# Nanobody substitutions against an Aquimarina DUF3887 domain-containing protein

Target, the DUF3887 domain-containing protein from Aquimarina: MKKIIYFSLFFCFHIGVSQTDVDYESTMKTIIDSYNANDAQKIFDQFSGDLQTAFNLDKVKEFITKNMDSQGKFSEFDLMDQDEGYRYLVQSDSDSVILVIQLSADLKLTKFLLE

Starting nanobody, numbered sequentially along the chain: EVQLVESGGGLVQAGGSLRLFCAASGFTGDFKVMAWLRQAPGKRREWVALIFNSGYIYYADSVKDRFTISRDNAKNTVSLQMNSLKPEDTAIYFCARLTPSGEWLWGQGTQVTVSS

All structures and outcomes here are computed predictions, not experimental measurements.

## Leu50Phe and Tyr56Arg

What happens to affinity for the target when Leu50Phe and Tyr56Arg are introduced into the binder?

Prediction: Affinity falls relative to the parent, the best design so far, here the starting nanobody. In its CDR2, Leu50 rests against target Met80 and Leu89, and Tyr56 against target Ile98 and Glu115. Phenylalanine may crowd the first hydrophobic patch, but the mutant cannot be placed reliably, so its contacts are unknown. The parent stays.

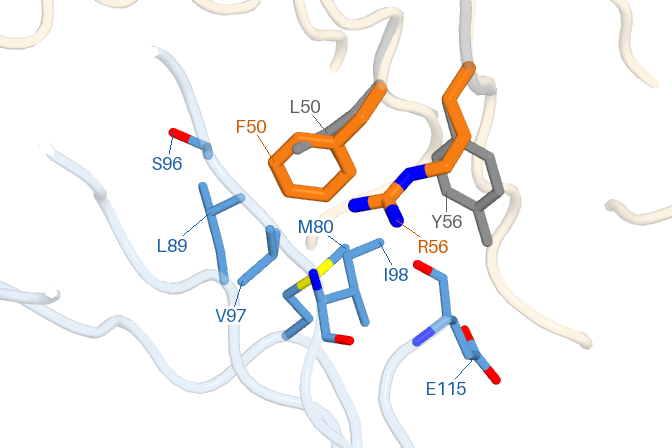
Leu50Phe and Tyr56Arg overlaid on the parent's pose near target Met80, Leu89, Ile98 and Glu115, with old side chains gray, new ones orange and target residues blue. Here and below, any dashes link polar atoms that lie close in one sampled model; the text follows the consensus of the predictions, so the two can differ.

## Lys32Met and Val33Tyr

Is the Lys32Met/Val33Tyr mutant a poorer binder than the parent?

Prediction: Yes, a far poorer binder. In CDR1, Lys32 hydrogen-bonds to the backbone of target Ser92, while Val33 grazes target Ser96. Methionine's side chain cannot donate that bond, and tyrosine may be too bulky, though no dependable pose confirms either explanation. Neither is kept.

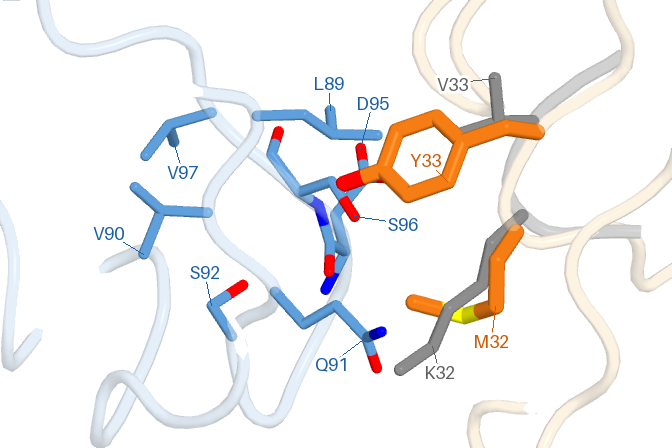
Lys32Met and Val33Tyr overlaid on the parent's pose near target Leu89, Ser92 and Ser96.

## Leu50Phe and Tyr58Thr

How would you characterise the impact of Leu50Phe and Tyr58Thr on the bound state?

Prediction: The bound state is destabilised. Tyr58 in CDR2 lies against target Met80, Arg87 and Ile98 and hydrogen-bonds to Asp81. Threonine keeps a hydroxyl but probably lacks the reach and surface of the ring. The mutant's placement is uncertain, and Phe50 may share the blame. The parent stays.

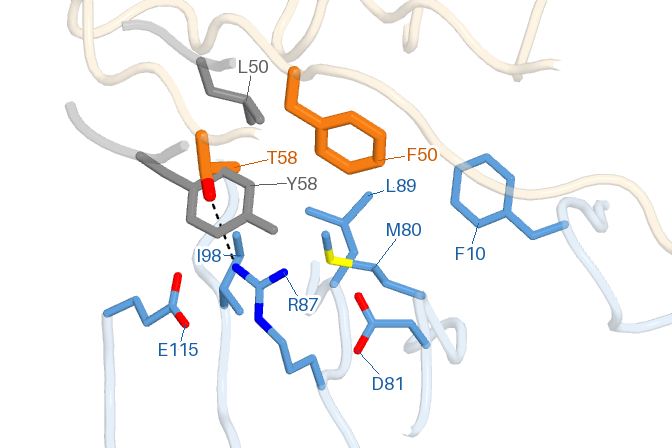
Leu50Phe and Tyr58Thr with target Met80, Asp81, Arg87 and Leu89.

## Tyr58Arg and Gly102Phe

Do Tyr58Arg and Gly102Phe weaken the interaction between binder and target?

Prediction: Yes, they weaken it greatly. Arginine replaces the binder's aromatic ring with a positive charge that target Arg87 might repel. In CDR3, Gly102 only brushes target Gln91, and phenylalanine adds bulk while restricting the backbone. Without a trustworthy pose, both explanations are tentative. The pair is dropped.

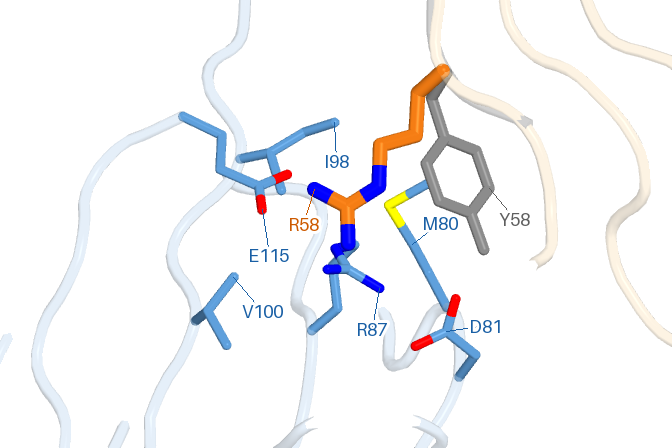
Tyr58Arg overlaid on the parent's pose near target Met80, Asp81 and Arg87.

## Leu50Ser and Ser54Leu

Do Leu50Ser and Ser54Leu hurt or help binding to the target?

Prediction: They hurt badly. Small, polar serine probably cannot cover target Met80 and Leu89 as the binder's Leu50 does. Elsewhere in CDR2, Ser54 skims target Asp95, an unpromising neighbour for a hydrophobic leucine. The new contacts are unresolved, and the parent stays.

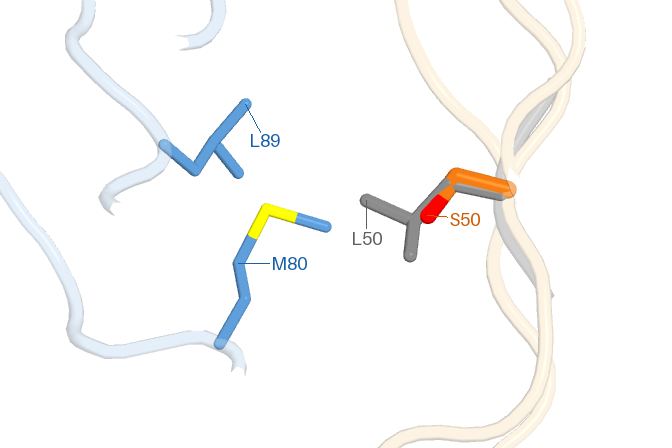
Leu50Ser overlaid on the parent's pose near target Met80 and Leu89.

## Lys32Asn and Tyr56Thr

True or false: Lys32Asn and Tyr56Thr would cost the binder some of its binding?

Prediction: True, binding is lost in part. Both side chains shorten. Asparagine may not reach the backbone of target Ser92, and threonine offers less surface to target Ile98 and Glu115, although no reliable pose shows this. Neither is carried forward.

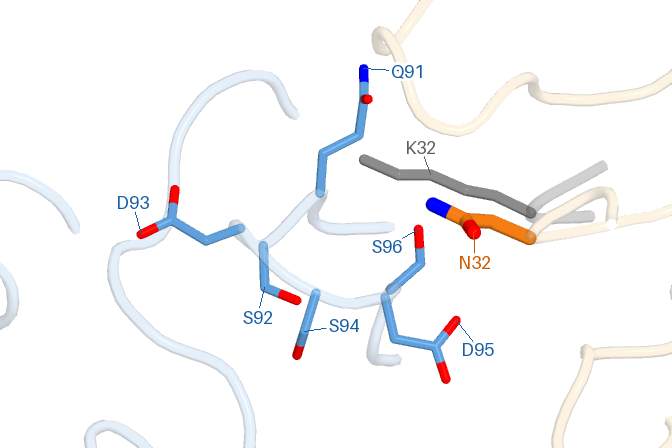
Lys32Asn with target Gln91, Ser92, Asp93 and Asp95.

## Tyr58Lys and Leu98His

What happens to affinity when Tyr58Lys and Leu98His are introduced?

Prediction: Affinity falls sharply. Lysine lacks the flat ring that the binder's Tyr58 lays against target Met80 and Arg87. In CDR3, the more polar histidine may disturb the fit of Leu98 against target Gln91. How this mutant sits is unclear, and the parent stays.

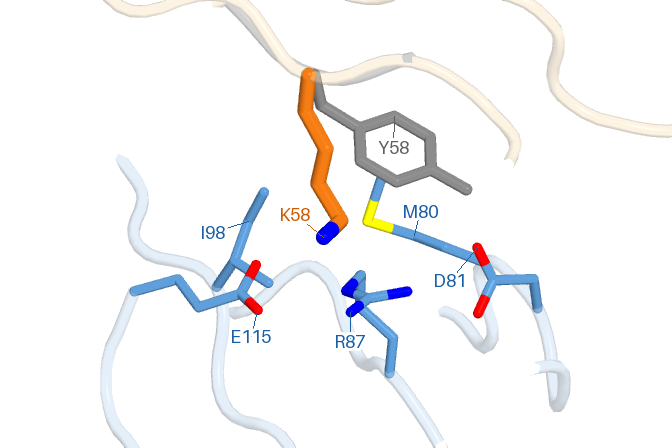
Tyr58Lys overlaid on the parent's pose near target Met80, Asp81 and Arg87.

## Asn53Arg and Tyr56Arg

Is the Asn53Arg/Tyr56Arg mutant a poorer binder than the parent?

Prediction: No, it is a better binder. In CDR2, Asn53 hardly meets target Asp95, whereas Arg53 hydrogen-bonds to the backbone of target Ser94. The backbones of binder Arg53 and Ser54 also bond to Asp95. Arg56 trades tyrosine's packing for a hydrogen bond to the backbone of target Glu115, and binder Asp61 no longer sits near the like charge of target Glu84.

Tyr56Arg also appears in a losing pair, so the new bonds to the acidic loop seem the likelier cause, though neither substitution is tested alone. This mutant becomes the parent.

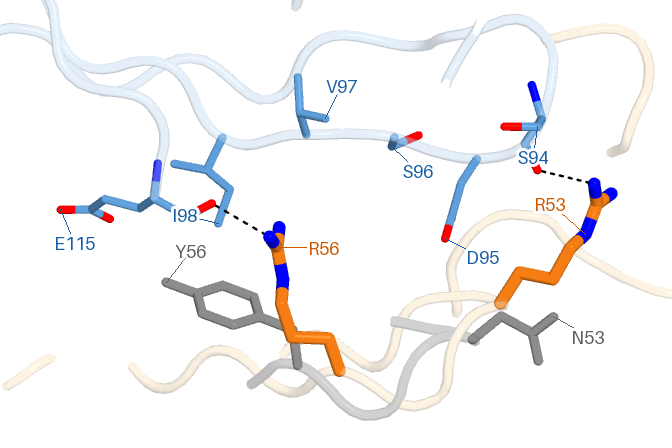
Asn53Arg and Tyr56Arg with target Ser94, Asp95, Ile98 and Glu115.

## Lys32Arg and Phe52Leu

How would you characterise the impact of Lys32Arg and Phe52Leu on the bound state?

Prediction: The bound state is stabilised. Where Lys32 bonds to the target backbone at Ser92, Arg32 also reaches it at Asp93 and Asp95, and leans on Asp95. Its fan of hydrogen-bond donors plausibly suits the loop's carbonyls.

In CDR2, Leu52 keeps phenylalanine's contacts with target Ser96 and Ile98 but exchanges Leu89 for Val97. Binder Val33 takes over from Leu50 against target Leu89, and binder Arg56 settles against target Glu115. Binder Arg53 gains a salt bridge to target Asp95, while its backbone and that of Ser54 lose their bonds to it. Both substitutions are carried forward.

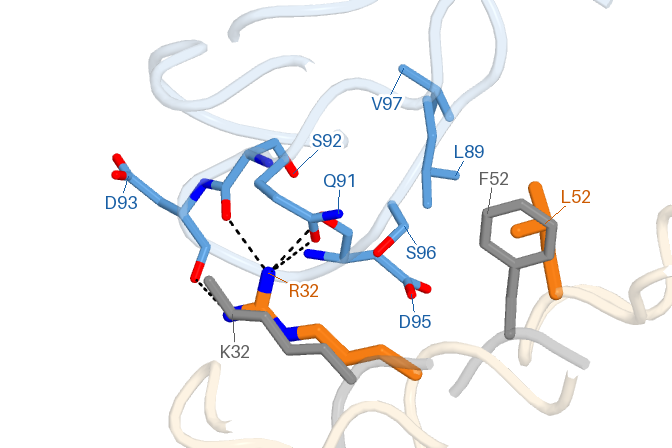
Lys32Arg and Phe52Leu with target Ser92, Asp93, Asp95, Ser96 and Val97.

## Leu50Arg and Tyr58Glu

Do Leu50Arg and Tyr58Glu weaken the interaction?

Prediction: Yes, severely. Both parent residues touch target Met80, whose nonpolar side chain is probably a poor partner for charges. Glutamate could also repel target Asp81, to which binder Tyr58 hydrogen-bonds. No convincing pose is available to check this, and the parent stays.

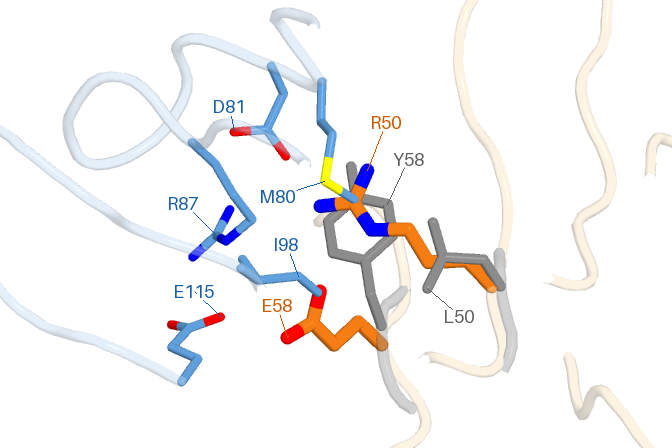
Leu50Arg and Tyr58Glu overlaid on the parent's pose near target Met80, Asp81 and Arg87.

## Arg56Thr and Gly102Lys

Do Arg56Thr and Gly102Lys hurt or help binding?

Prediction: They help. Gly102 makes no lasting contact in the parent, but Lys102 forms a salt bridge with target Glu76, hydrogen-bonds to Ser75 and lies along Gln91. Binder Thr56 gives up arginine's packing against target Glu115, only grazing it and Ile98. The lysine's reach and charge plausibly outweigh that loss, although the effects are not separated. The new parent carries both.

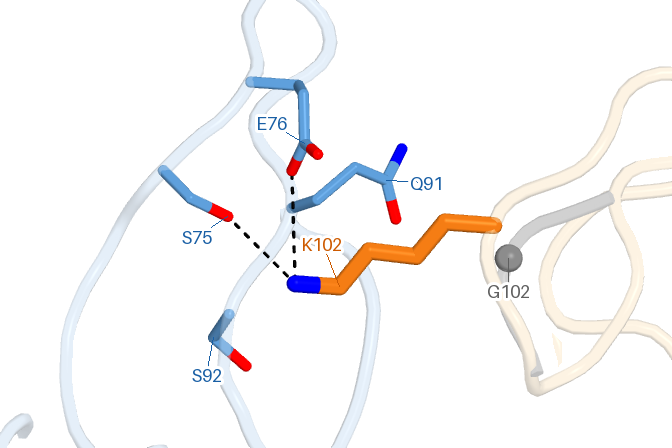
Gly102Lys with target Ser75, Glu76 and Gln91.

## Leu52Gln and Arg53Lys

True or false: Leu52Gln and Arg53Lys would cost the binder some of its binding?

Prediction: True, some binding is lost. Leu52 fits against target Ser96, Val97 and Ile98, which polar glutamine touches only lightly. Lys53 keeps the bond to the backbone of target Ser94 but loses arginine's packing and salt bridge with Asp95, suggesting that charge alone is insufficient. Binder Arg32 also loses some loop contacts. New hydrogen bonds from binder Ser54 and Trp104 to target Asp95 and Asp78, respectively, apparently fail to compensate. The parent stays.

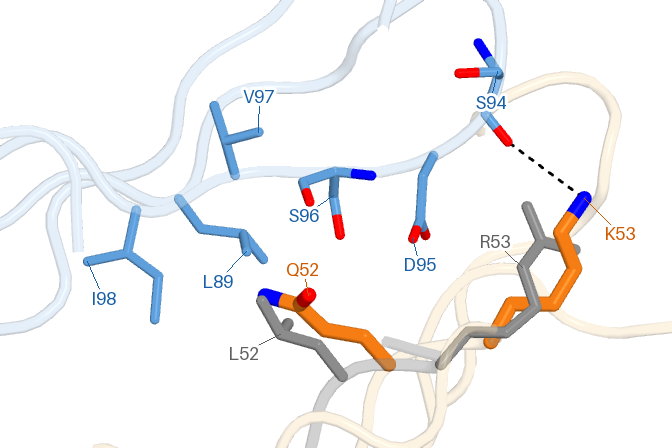
Leu52Gln and Arg53Lys with target Ser94, Asp95, Ser96 and Ile98.

## Leu50Tyr and Tyr58Val

What happens to affinity when Leu50Tyr and Tyr58Val are introduced?

Prediction: Affinity falls steeply. The binder adopts a different pose, with Tyr50 touching target Leu89 as well as leucine's partner, Met80. Val58 merely brushes target Ser96, abandoning Met80, Arg87 and the hydrogen bond to Asp81. Losing that anchor may explain the shift. Neither substitution is kept.

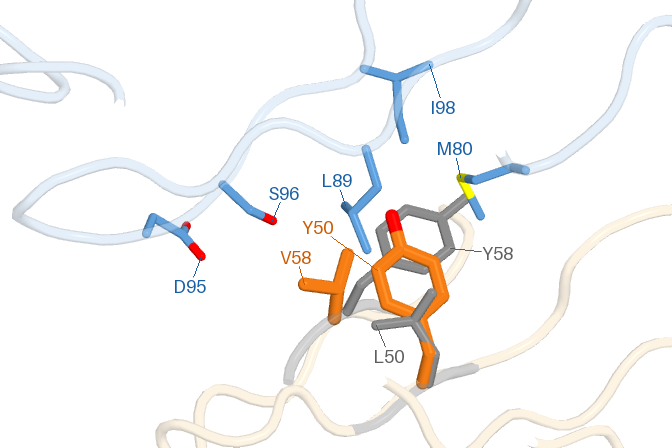
Leu50Tyr and Tyr58Val near target Met80, Leu89 and Ser96, with the parent overlaid on the new pose.

## Leu52Gly and Tyr58Gln

Is the Leu52Gly/Tyr58Gln mutant a poorer binder than the parent?

Prediction: Yes, a much poorer one. Glycine removes the side chain that meets target Ser96, Val97 and Ile98, and in an altered pose it just reaches Asp78. Binder Gln58 sits against target Leu89 and Ile98, away from tyrosine's partners. Removing both packing groups probably unseats CDR2. The parent stays.

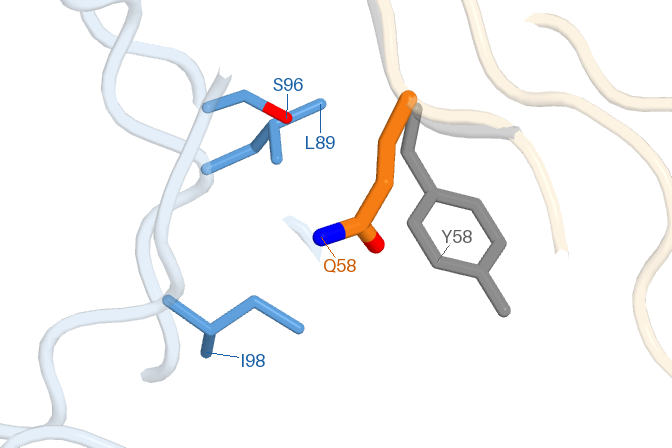
Tyr58Gln near target Leu89, Ser96 and Ile98, with the parent overlaid on the new pose.

## Arg53Asn and Lys102Gly

How would you characterise the impact of Arg53Asn and Lys102Gly on the bound state?

Prediction: The bound state is strongly destabilised. Both positions revert to their starting residues. Asn53 loses the bond to target Ser94 and the salt bridge to Asp95, while Gly102 lets go of target Ser75, Glu76 and Gln91. This supports the joint value of the two basic residues without ranking them, and the parent retains both.

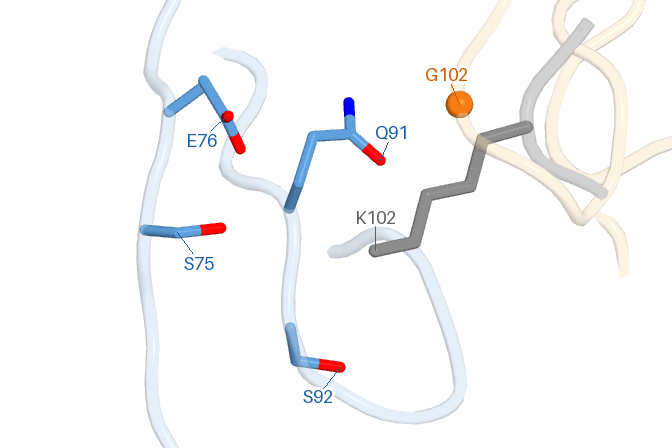
Lys102Gly with target Ser75, Glu76 and Gln91.

## Thr56Tyr and Leu105Tyr

Do Thr56Tyr and Leu105Tyr weaken the interaction?

Prediction: No, the interaction tightens. Where Thr56 scarcely reaches target Ile98 and Glu115, tyrosine covers both and hydrogen-bonds to Glu115. Binder Lys102 adds packing against target Glu76, while binder Leu52 and Arg53 lose theirs against target Val97 and Asp95, respectively. The restored ring is a plausible cause. Position 105 in CDR3 makes no persistent contact before or after, so contacts cannot explain any contribution from it. Both substitutions are kept.

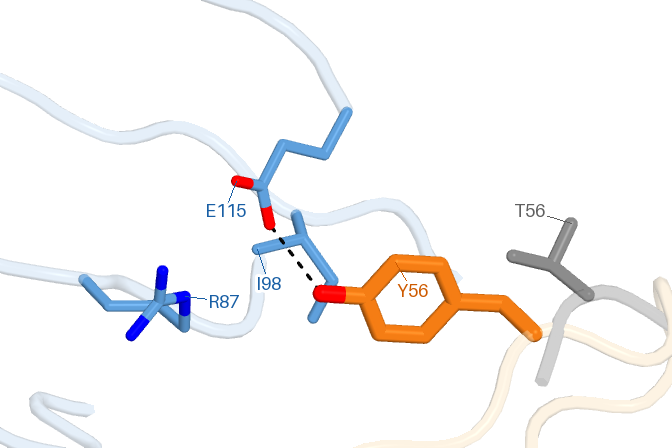
Thr56Tyr with target Arg87, Ile98 and Glu115.

## The resulting design

The best design overall carries Lys32Arg, Phe52Leu, Asn53Arg, Gly102Lys and Leu105Tyr, and is predicted to bind far better than the starting nanobody.

Its sequence: EVQLVESGGGLVQAGGSLRLFCAASGFTGDFRVMAWLRQAPGKRREWVALILRSGYIYYADSVKDRFTISRDNAKNTVSLQMNSLKPEDTAIYFCARLTPSKEWYWGQGTQVTVSS

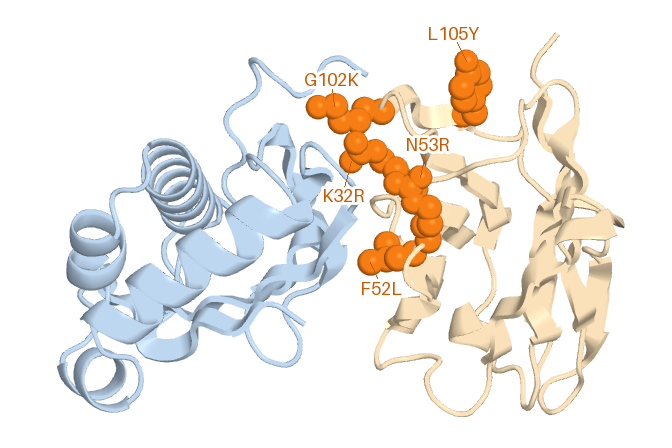
The whole final complex, with the target pale blue, the binder pale orange and side chains that differ from the start as orange spheres.

## What this target wants from a binder

The predictions favor hydrophobic and aromatic cover for the target's strands: binder Trp47 and Leu50 on target Met80, binder Val33 and Trp104 on target Leu89, and binder Leu52 on target Ile98. Tyrosines at binder positions 56 and 58 combine packing with hydrogen bonds to target Glu115 and Asp81, respectively.

Around this core, they favor long basic side chains: binder Arg32 and Arg53 for the target loop from Ser92 to Asp95, and binder Lys102 for target Ser75 and Glu76.

They argue against replacing binder Leu50 or Tyr58, since every such mutant fares worse, and against a polar or absent side chain at position 52. Positive charge appears useful only where it has a suitable partner and displaces no anchor. Because all substitutions come in pairs, these single-position preferences remain inferences.